Researcher: The target is a thioesterase from Candidatus Rokubacteria bacterium.

Target sequence: MTEPSFPGLVPGLRGERKAMVTRSMATTHAGGSGVLMAAWMILEMELTAQDSTQRFLPEGYTTVGYEICVRHRRPTPVGESFVTRTELLEVDGRKLLFRVEAHNPRELIGEGTLRRTIVRQGRLG

Starting minibinder: SIERLVRRVFFAVLSSLDPDEDDVEISISVFYDDDDVLVIRVNFKTKDGDERSILLTIRADDDGRVEVDASDDDPEELKEALKELLRQ

Here is the predicted structure of the unmutated complex.
């Protein structure tokens, strides 16, 4: 069994994405103006982690999430921006552990960890 | 791609089961069984100590159709969404 190596894929790699909360990203369960759904915050976290390591993978490879452990702390209204930041903490063969945070202009709105694994994407990727 | 598919599955699960509260701890994990069975474990925990745990089991039946079983009967719309995402 041959296990590939990924030079440069080391702890400390960071990612960042910025997004604006739109009505389609928001929940209005309380009948208000709408605030960012946790699912959308987490989607941005996953995309940020994926983007932060992609250039260190050979063509045809990517990462796939298999664990999300995050806390959604504070609301972000429709029309505001939020920034997602990730840091690669551990590399264990094909398994990657990330720290993730999200902030709106005022405060931390979510934080936690993601686990992703490196896979070969095949023809459809 | 497999990455896009899994990402859409996570989103469907999280958006369908989204808790109606501000401060919530969210855990979701996936593993792949030897019999081509996908198991998704989801846990939500509020700061007040309320906790909800759901186990979703996704498998192909003998005809290749996707079956979704849940430990909780509440997520019928989620089951249909997952069947649609996973249809081949």
């Amino acid at each position: 069994m041959t296990e590939p190596s990924f030079p440069g894929l080391v702890p400390g790699l960071r990612g960042e994405r910025k997004a604006m909360v739109t009505r389609s990203m928001a929940t209005t369960h309380a009948g208000g103006s709408g605030v960012l759904m946790a699912a959308w915050m987490i989607l941005e976290m996953e995309l940020t982690a994926q983007d932060s390591t992609q250039r260190f993978l050979p063509e045809g490879y990517t990462t796939v999430g298999y664990e999300i452990c995050v806390r959604h702390r504070r609301p972000t209204p429709v029309g505001e921006s939020f920034v997602t930041r990730t840091e690669l903490l551990e590399v264990d063969g094909r398994k990657l552990l990330f720290r993730v945070e999200a902030h709106n202009p005022r405060e931390l709105i979510g934080e936690g960890t993601l686990r992703r694994t490196i896979v070969r994407q095949g023809r459809l990727g | 791609s497999i990455e896009r598919l899994v990402r859409r599955v996570f989103f469907a699960v999280l958006s369908s089961l989204d808790p109606d509260e501000d401060d919530v701890e969210i855990s979701i994990s996936v593993f792949y069984d030897d019999d081509d069975v996908l198991v998704i474990r989801v846990n939500f925990k509020t700061k007040d100590g309320d906790e909800r745990s759901i186990l979703l089991t996704i498998r192909a039946d003998d005809d290749g159709r996707v079956e979704v079983d849940a430990s909780d009967d509440d997520p019928e719309e989620l089951k249909e969404a997952l069947k649609e995402l996973l249809r081949q």

Modeller: All structures and effects on binding here are computed rather than measured, and may be mistaken.

Researcher: What does isoleucine 2 to methionine do, at the start of the binder's first helix?

Modeller: The modelled interface is essentially unchanged. Ile2 only grazes the target's Val64 and Val119, while methionine rests against its Leu124. That exchange brings no clear benefit, so the starting design remains the template, the best design so far, on which each mutant is built.

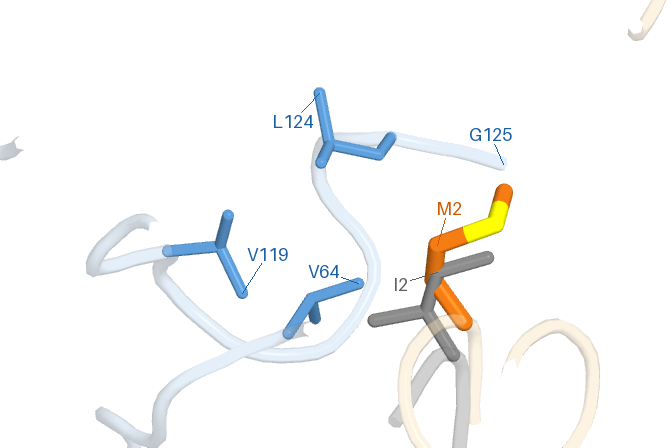
Isoleucine 2 to methionine near Val64, Val119, Leu124 and Gly125, with the old side chain gray, the new one orange and target residues blue. Throughout, dashed lines are the polar contacts of just the one model drawn; the text follows the consensus of the predictions, so the two can differ.

Researcher: And aspartate 35 to glutamate, in a binder loop?

Modeller: The modelled interface deteriorates. Neither side chain keeps up any contact with the target. Elsewhere, binder Ser29 leaves target Glu67 and some new hydrogen bonds appear, but these shifts offer no clear explanation.

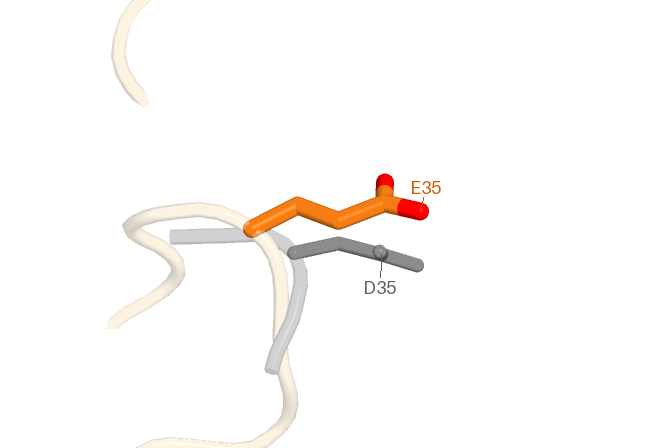
Aspartate 35 to glutamate, with no target residue near enough to draw.

Researcher: What about arginine 7 to valine in the first helix, with isoleucine 28 to leucine in the first strand?

Modeller: Together they make the modelled interface deteriorate sharply. Arg7 lies against the target's Leu43 and Leu47, whereas valine scarcely reaches Leu43. Leu28 keeps both the backbone hydrogen bond and the packing with target Ile68. The visible loss is greater at position 7, but either mutation could be responsible.

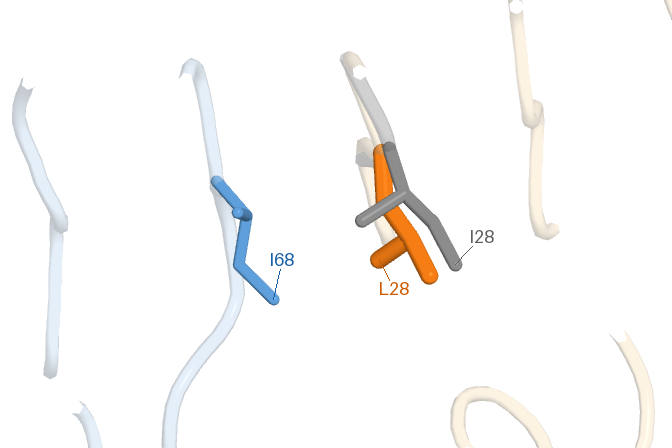
Isoleucine 28 to leucine beside the target's Ile68.

Researcher: How does glutamate 25 to proline fare, in that same strand?

Modeller: There is a large deterioration in the modelled interface. Glu25 forms a salt bridge with target Arg71, and proline makes no lasting contact. The binder shifts, and its Val24 loses a backbone hydrogen bond to target His72. Proline lacks an amide hydrogen and restricts the backbone, so it probably disturbs the pairing of binder and target strands.

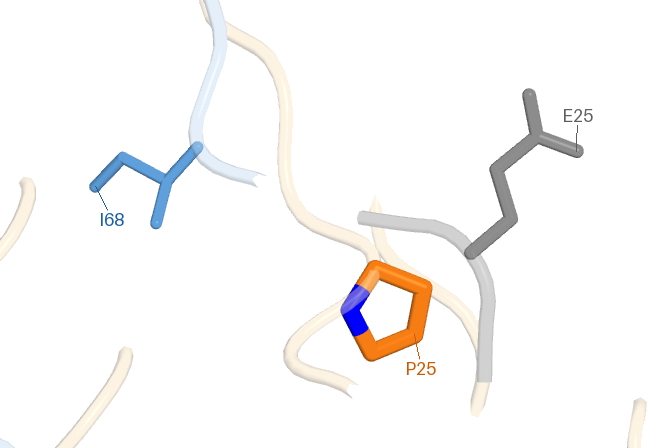
Glutamate 25 to proline with the target's Ile68, the old binder overlaid on the new pose.

Researcher: Take aspartate 20 to serine with aspartate 23 to serine, in the loop before that strand.

Modeller: The modelled interface deteriorates greatly. Asp20 touches and hydrogen-bonds to target His29, and serine gives that up. Asp23 skims the target's Arg71, His72 and Arg73, while Ser23 skims only Arg71. Removing negative charge beside this basic patch may be costly, though the mutations cannot be judged separately.

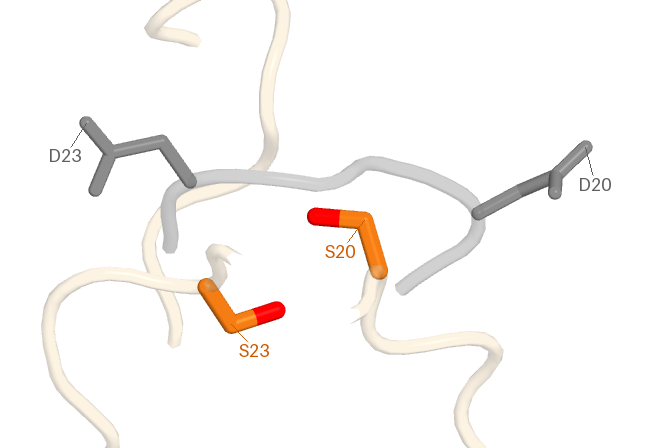
Aspartate 20 to serine and aspartate 23 to serine, the old binder overlaid on the new pose, with no target residue near enough to draw.

Researcher: What happens with serine 15 to alanine, in the first helix?

Modeller: The modelled interface holds about level. Both residues only brush the target's Met37 and Ala39, so the hydroxyl seems dispensable. The salt bridge from binder Glu25 to target Arg71 also disappears without evident cost. The template keeps serine.

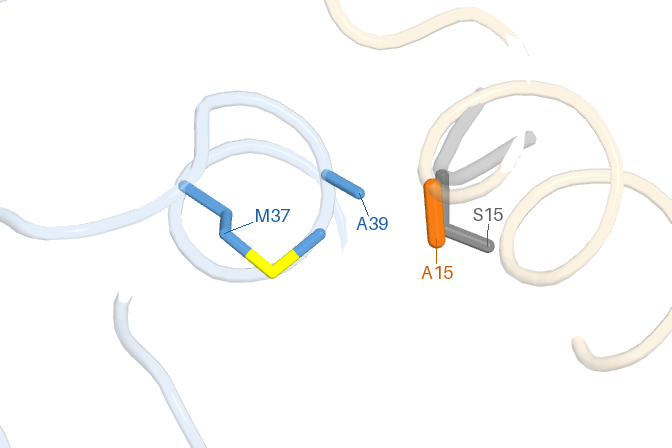
Serine 15 to alanine beside the target's Met37 and Ala39.

Researcher: And serine 1 to phenylalanine, at the binder's amino terminus?

Modeller: With that, the modelled interface deteriorates. Ser1 hydrogen-bonds to target Gln121. Phenylalanine instead lies against the target's last residues, Leu124 and Gly125, with a backbone hydrogen bond to Leu124. Meanwhile binder Glu3 loses its packing with target Gln50 and Thr62, and binder Phe10 with target Tyr66. Holding the tail may be poor compensation.

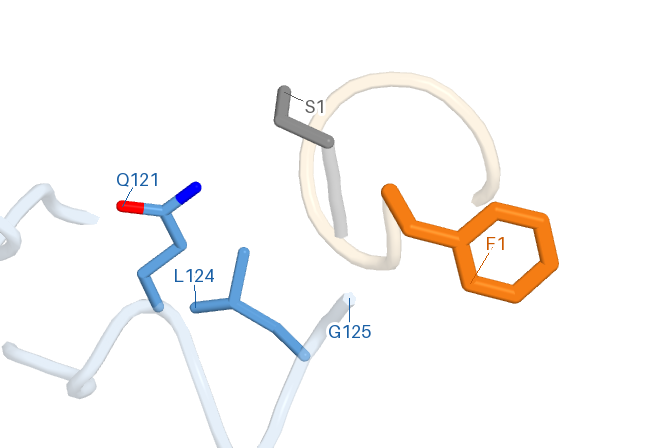
Serine 1 to phenylalanine near the target's Gln121, Leu124 and Gly125.

Researcher: What does isoleucine 26 to valine do in the first strand?

Modeller: It causes the modelled interface to deteriorate. The backbone hydrogen bond with target Val70 survives, but the side chain no longer meets Ile42 on the target's helix. Valine is one carbon shorter, apparently too short to fill that hydrophobic space.

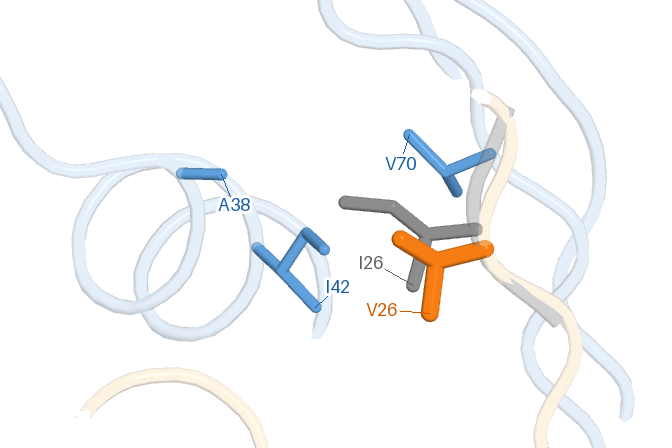
Isoleucine 26 to valine among the target's Ala38, Ile42 and Val70.

Researcher: How about aspartate 23 to glutamate alone?

Modeller: The modelled interface deteriorates markedly, although the charge is the same. Where aspartate lightly touches the basic patch, glutamate settles against target Arg71. Binder Glu25 loses its salt bridge to that arginine, and binder Ile26 and Phe10 lose their packing with target Ile42 and Tyr66, respectively. The extra length may unsettle the neighbouring strand.

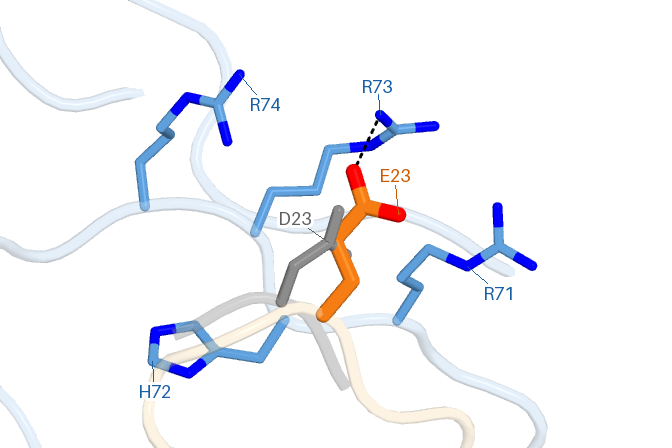
Aspartate 23 to glutamate near the target's Arg71, His72, Arg73 and Arg74.

Researcher: What comes of arginine 7 to aspartate, reversing a charge in the first helix?

Modeller: The modelled interface improves, and this mutant becomes the template. Arginine's packing with target Leu43 and Leu47 gives way to a salt bridge with target Arg116 and a hydrogen bond to the backbone of target Gly65. These seem to outweigh the like charge of nearby target Glu46. Losing the leucine contacts is thus tolerable in itself, and the earlier valine could offer no such polar replacements.

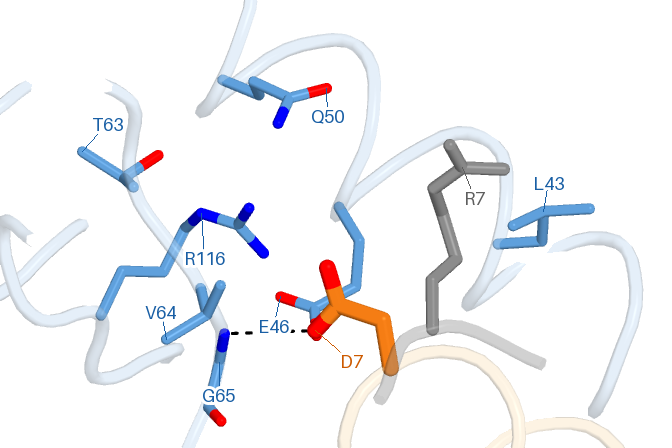
Arginine 7 to aspartate among target residues including Leu43, Glu46, Gly65 and Arg116.

Researcher: With Asp7 in place, what about serine 29 to asparagine in the first strand?

Modeller: Here the modelled interface deteriorates. Serine sits against target Glu67, and asparagine hydrogen-bonds to it instead. The contacts leave the decline unexplained, though a bond on an exposed strand face may gain little over bonding with water.

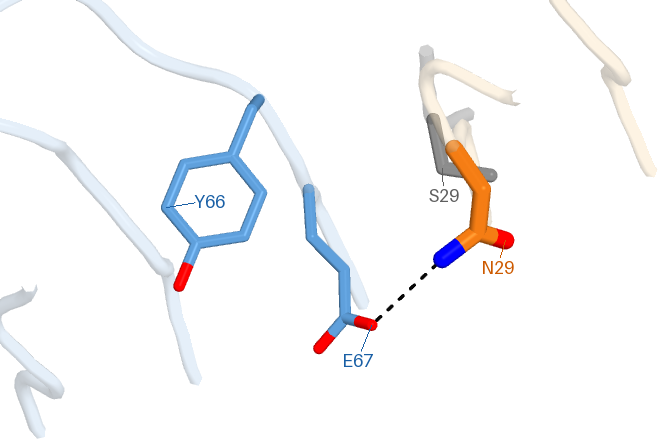
Serine 29 to asparagine beside the target's Tyr66 and Glu67.

Researcher: And phenylalanine 10 to valine in the first helix, with aspartate 22 to glycine in the following loop?

Modeller: The modelled interface suffers a steep deterioration. Phe10 nestles against the target's Tyr66 and Ile68, while valine hardly reaches Ile68. Binder Asp7 also loses its bonds to target Gly65 and Arg116. Position 22 stays at the fringe of target His72 and Arg73 either way. The missing ring is the likelier cause, but glycine could also loosen the loop.

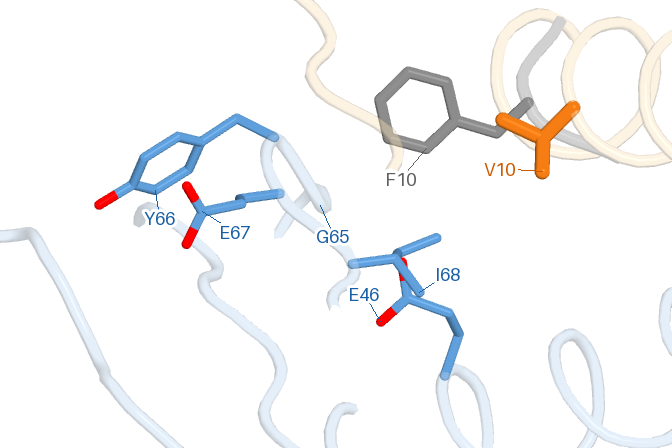
Phenylalanine 10 to valine near the target's Glu46, Gly65, Tyr66, Glu67 and Ile68.

Researcher: What does isoleucine 26 to valine do on the Asp7 template?

Modeller: Again the modelled interface deteriorates. Valine keeps the backbone bond to target Val70 and loses target Ile42. This time binder Glu25 and Ser27 also come away from target Arg71 and Cys69, respectively. The same result in both backgrounds supports a need for isoleucine's reach.

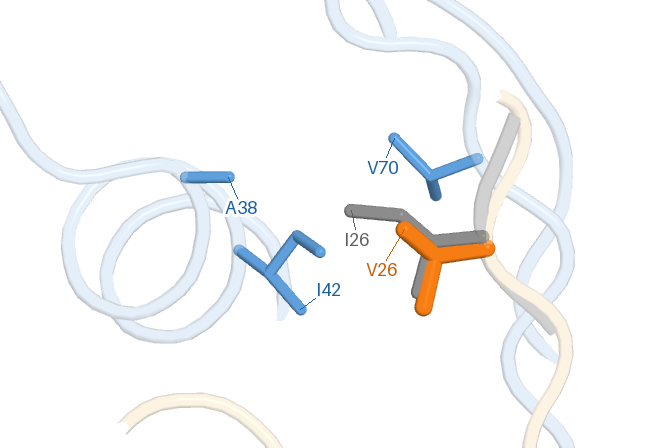
Isoleucine 26 to valine on the Asp7 template, with the target's Ala38, Ile42 and Val70.

Researcher: Consider arginine 4 to leucine in the first helix, with aspartate 18 to glutamate in the loop after it.

Modeller: The pair improves the modelled interface, and both mutations enter the template. Leu4 lies against target Gln121, as arginine does. Asp18 only grazes the target's Thr27, Met37 and Ala38, but the longer glutamate fits against Met37 and Ala38 and hydrogen-bonds to the backbone of Ala38 and Ala39. Those begin a target helix, where free amide groups suit a carboxylate. That is a plausible source of the gain, although neither mutation is seen alone.

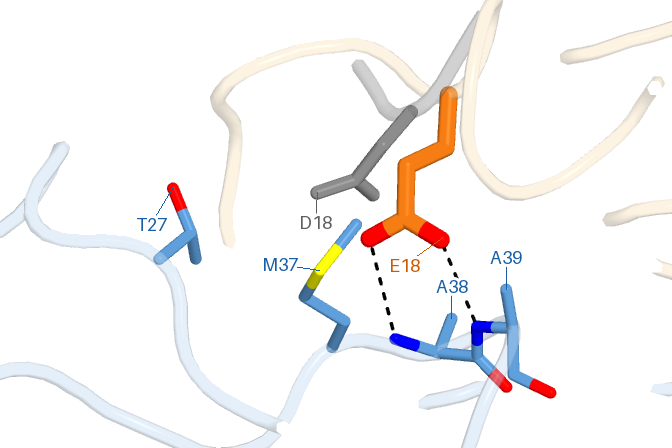
Aspartate 18 to glutamate beside the target's Thr27, Met37, Ala38 and Ala39.

Researcher: On that template, how does valine 30 to isoleucine fare in the first strand?

Modeller: The modelled interface deteriorates. Both residues touch target Tyr66 and share a backbone hydrogen bond with it. The extra carbon finds no new partner, and the contacts do not reveal why it is unfavourable.

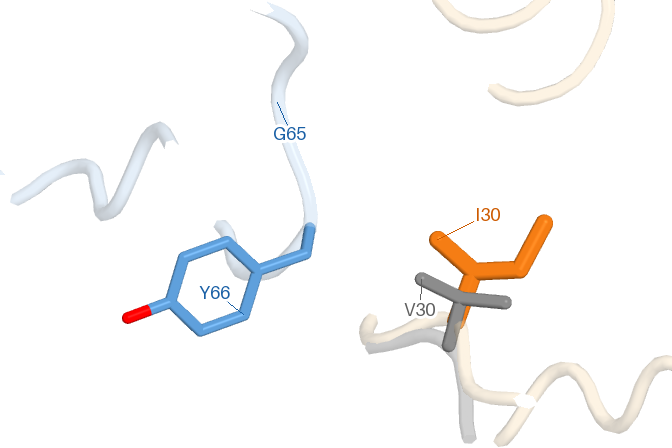
Valine 30 to isoleucine beside the target's Gly65 and Tyr66.

Researcher: What about valine 24 to phenylalanine in the first strand, with aspartate 35 to glutamate?

Modeller: The result is a deterioration of the modelled interface. Phe24 retains valine's backbone bond to target His72 and adds packing with that residue and target Ala38. Position 35 still has no stable target contact. Since Glu35 alone is unfavourable in the starting design, the ring cannot be singled out for blame.

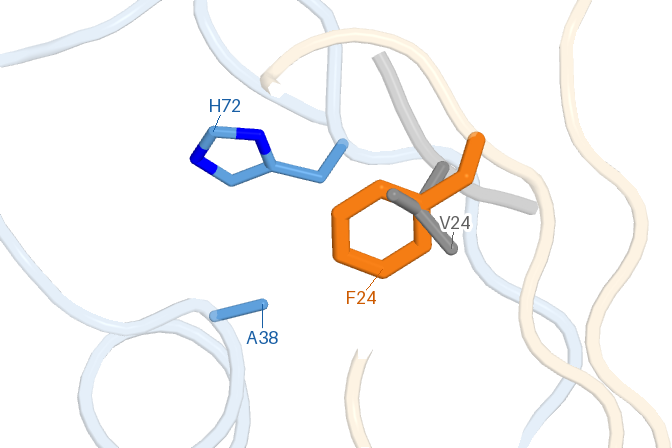
Valine 24 to phenylalanine beside the target's Ala38 and His72.

Researcher: And phenylalanine 11 to histidine, in the first helix?

Modeller: The modelled interface deteriorates severely. Histidine meets the same target residues as phenylalanine, Ala39, Trp40 and Leu43, and even hydrogen-bonds to the Ala39 backbone. This patch is hydrophobic, however, and burying a smaller, polar ring there probably costs more than the bond returns.

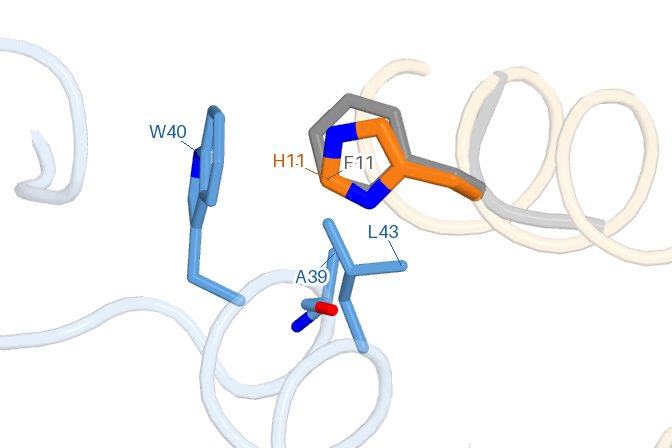
Phenylalanine 11 to histidine against the target's Ala39, Trp40 and Leu43.

Researcher: What of glutamate 3 to proline with phenylalanine 11 to tyrosine, both in that helix?

Modeller: Combined, they make the modelled interface deteriorate. Glu3 brushes the target's Val64 and Val119, and proline only Val64. Tyr11 keeps phenylalanine's contacts, while binder Leu4 comes off target Gln121. The hydroxyl may suit the hydrophobic patch poorly, or proline may alter the start of the helix; this mutant cannot tell us which.

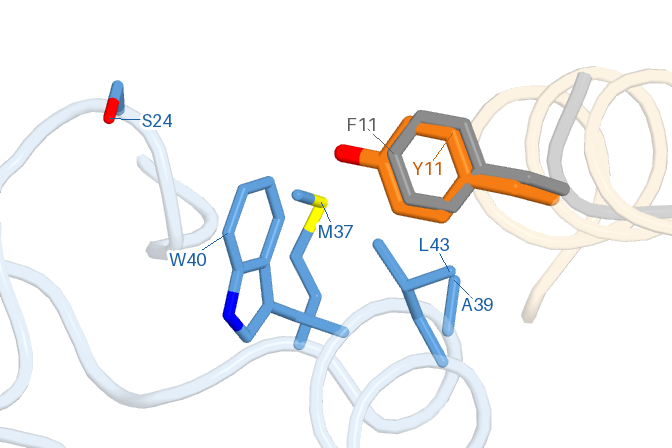
Phenylalanine 11 to tyrosine near the target's Ser24, Met37, Ala39, Trp40 and Leu43.

Researcher: How does valine 6 to histidine do, also in the first helix?

Modeller: The modelled interface deteriorates with it. Valine just skirts target Gly65, whereas histidine hydrogen-bonds to that backbone and presses against target Val64. Binder Leu4 again loses target Gln121, so the bulkier side chain may be nudging the helix aside.

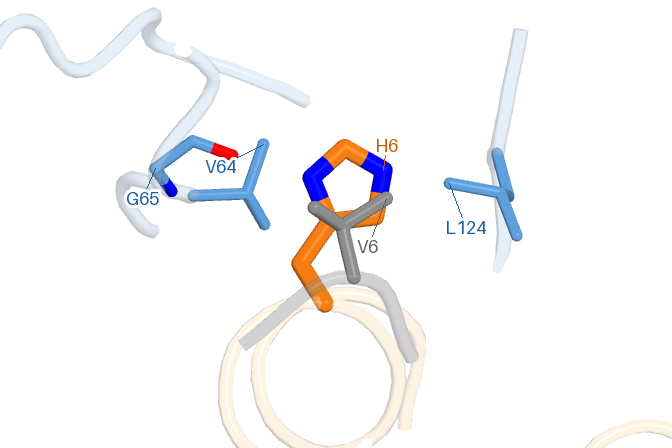
Valine 6 to histidine near the target's Val64, Gly65 and Leu124.

Researcher: Which design is best overall?

Modeller: The one carrying arginine 4 to leucine, arginine 7 to aspartate and aspartate 18 to glutamate. Its modelled interface is greatly improved over the start and is predicted with confidence.

Final sequence: SIELLVDRVFFAVLSSLEPDEDDVEISISVFYDDDDVLVIRVNFKTKDGDERSILLTIRADDDGRVEVDASDDDPEELKEALKELLRQ

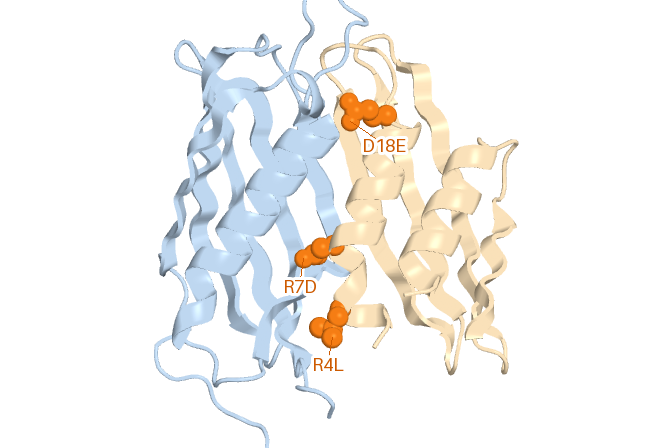
The whole final complex, with the target pale blue, the binder pale orange and the side chains that differ from the start as orange spheres.

Researcher: What does this target want from a binder?

Modeller: The predictions favor a strand and a helix working together. Binder Val24, Ile26, Ile28 and Val30 pair through their backbones with target His72, Val70, Ile68 and Tyr66, respectively. Hydrophobic side chains fill in alongside: binder Phe10 against target Tyr66 and Ile68, Phe11 against target Ala39, Trp40 and Leu43, and Leu14 and Ile26 against target Ile42.

Around that core, they favor acidic binder residues of suitable length. Asp7 reaches target Arg116 and the Gly65 backbone, Asp20 sits by target His29, and Asp23 forms a salt bridge with target Arg71. Glu18 caps the target helix at Ala38 and Ala39, though it shares its credit with Leu4.

The predictions argue against proline in the pairing strand, a shorter side chain at binder position 26, a longer one at 23 or 30, a polar ring at 11 and probably a small residue at 10. An added hydrogen bond is not enough in itself: His6, His11 and Asn29 each bring one to the binder, yet the modelled interface deteriorates every time.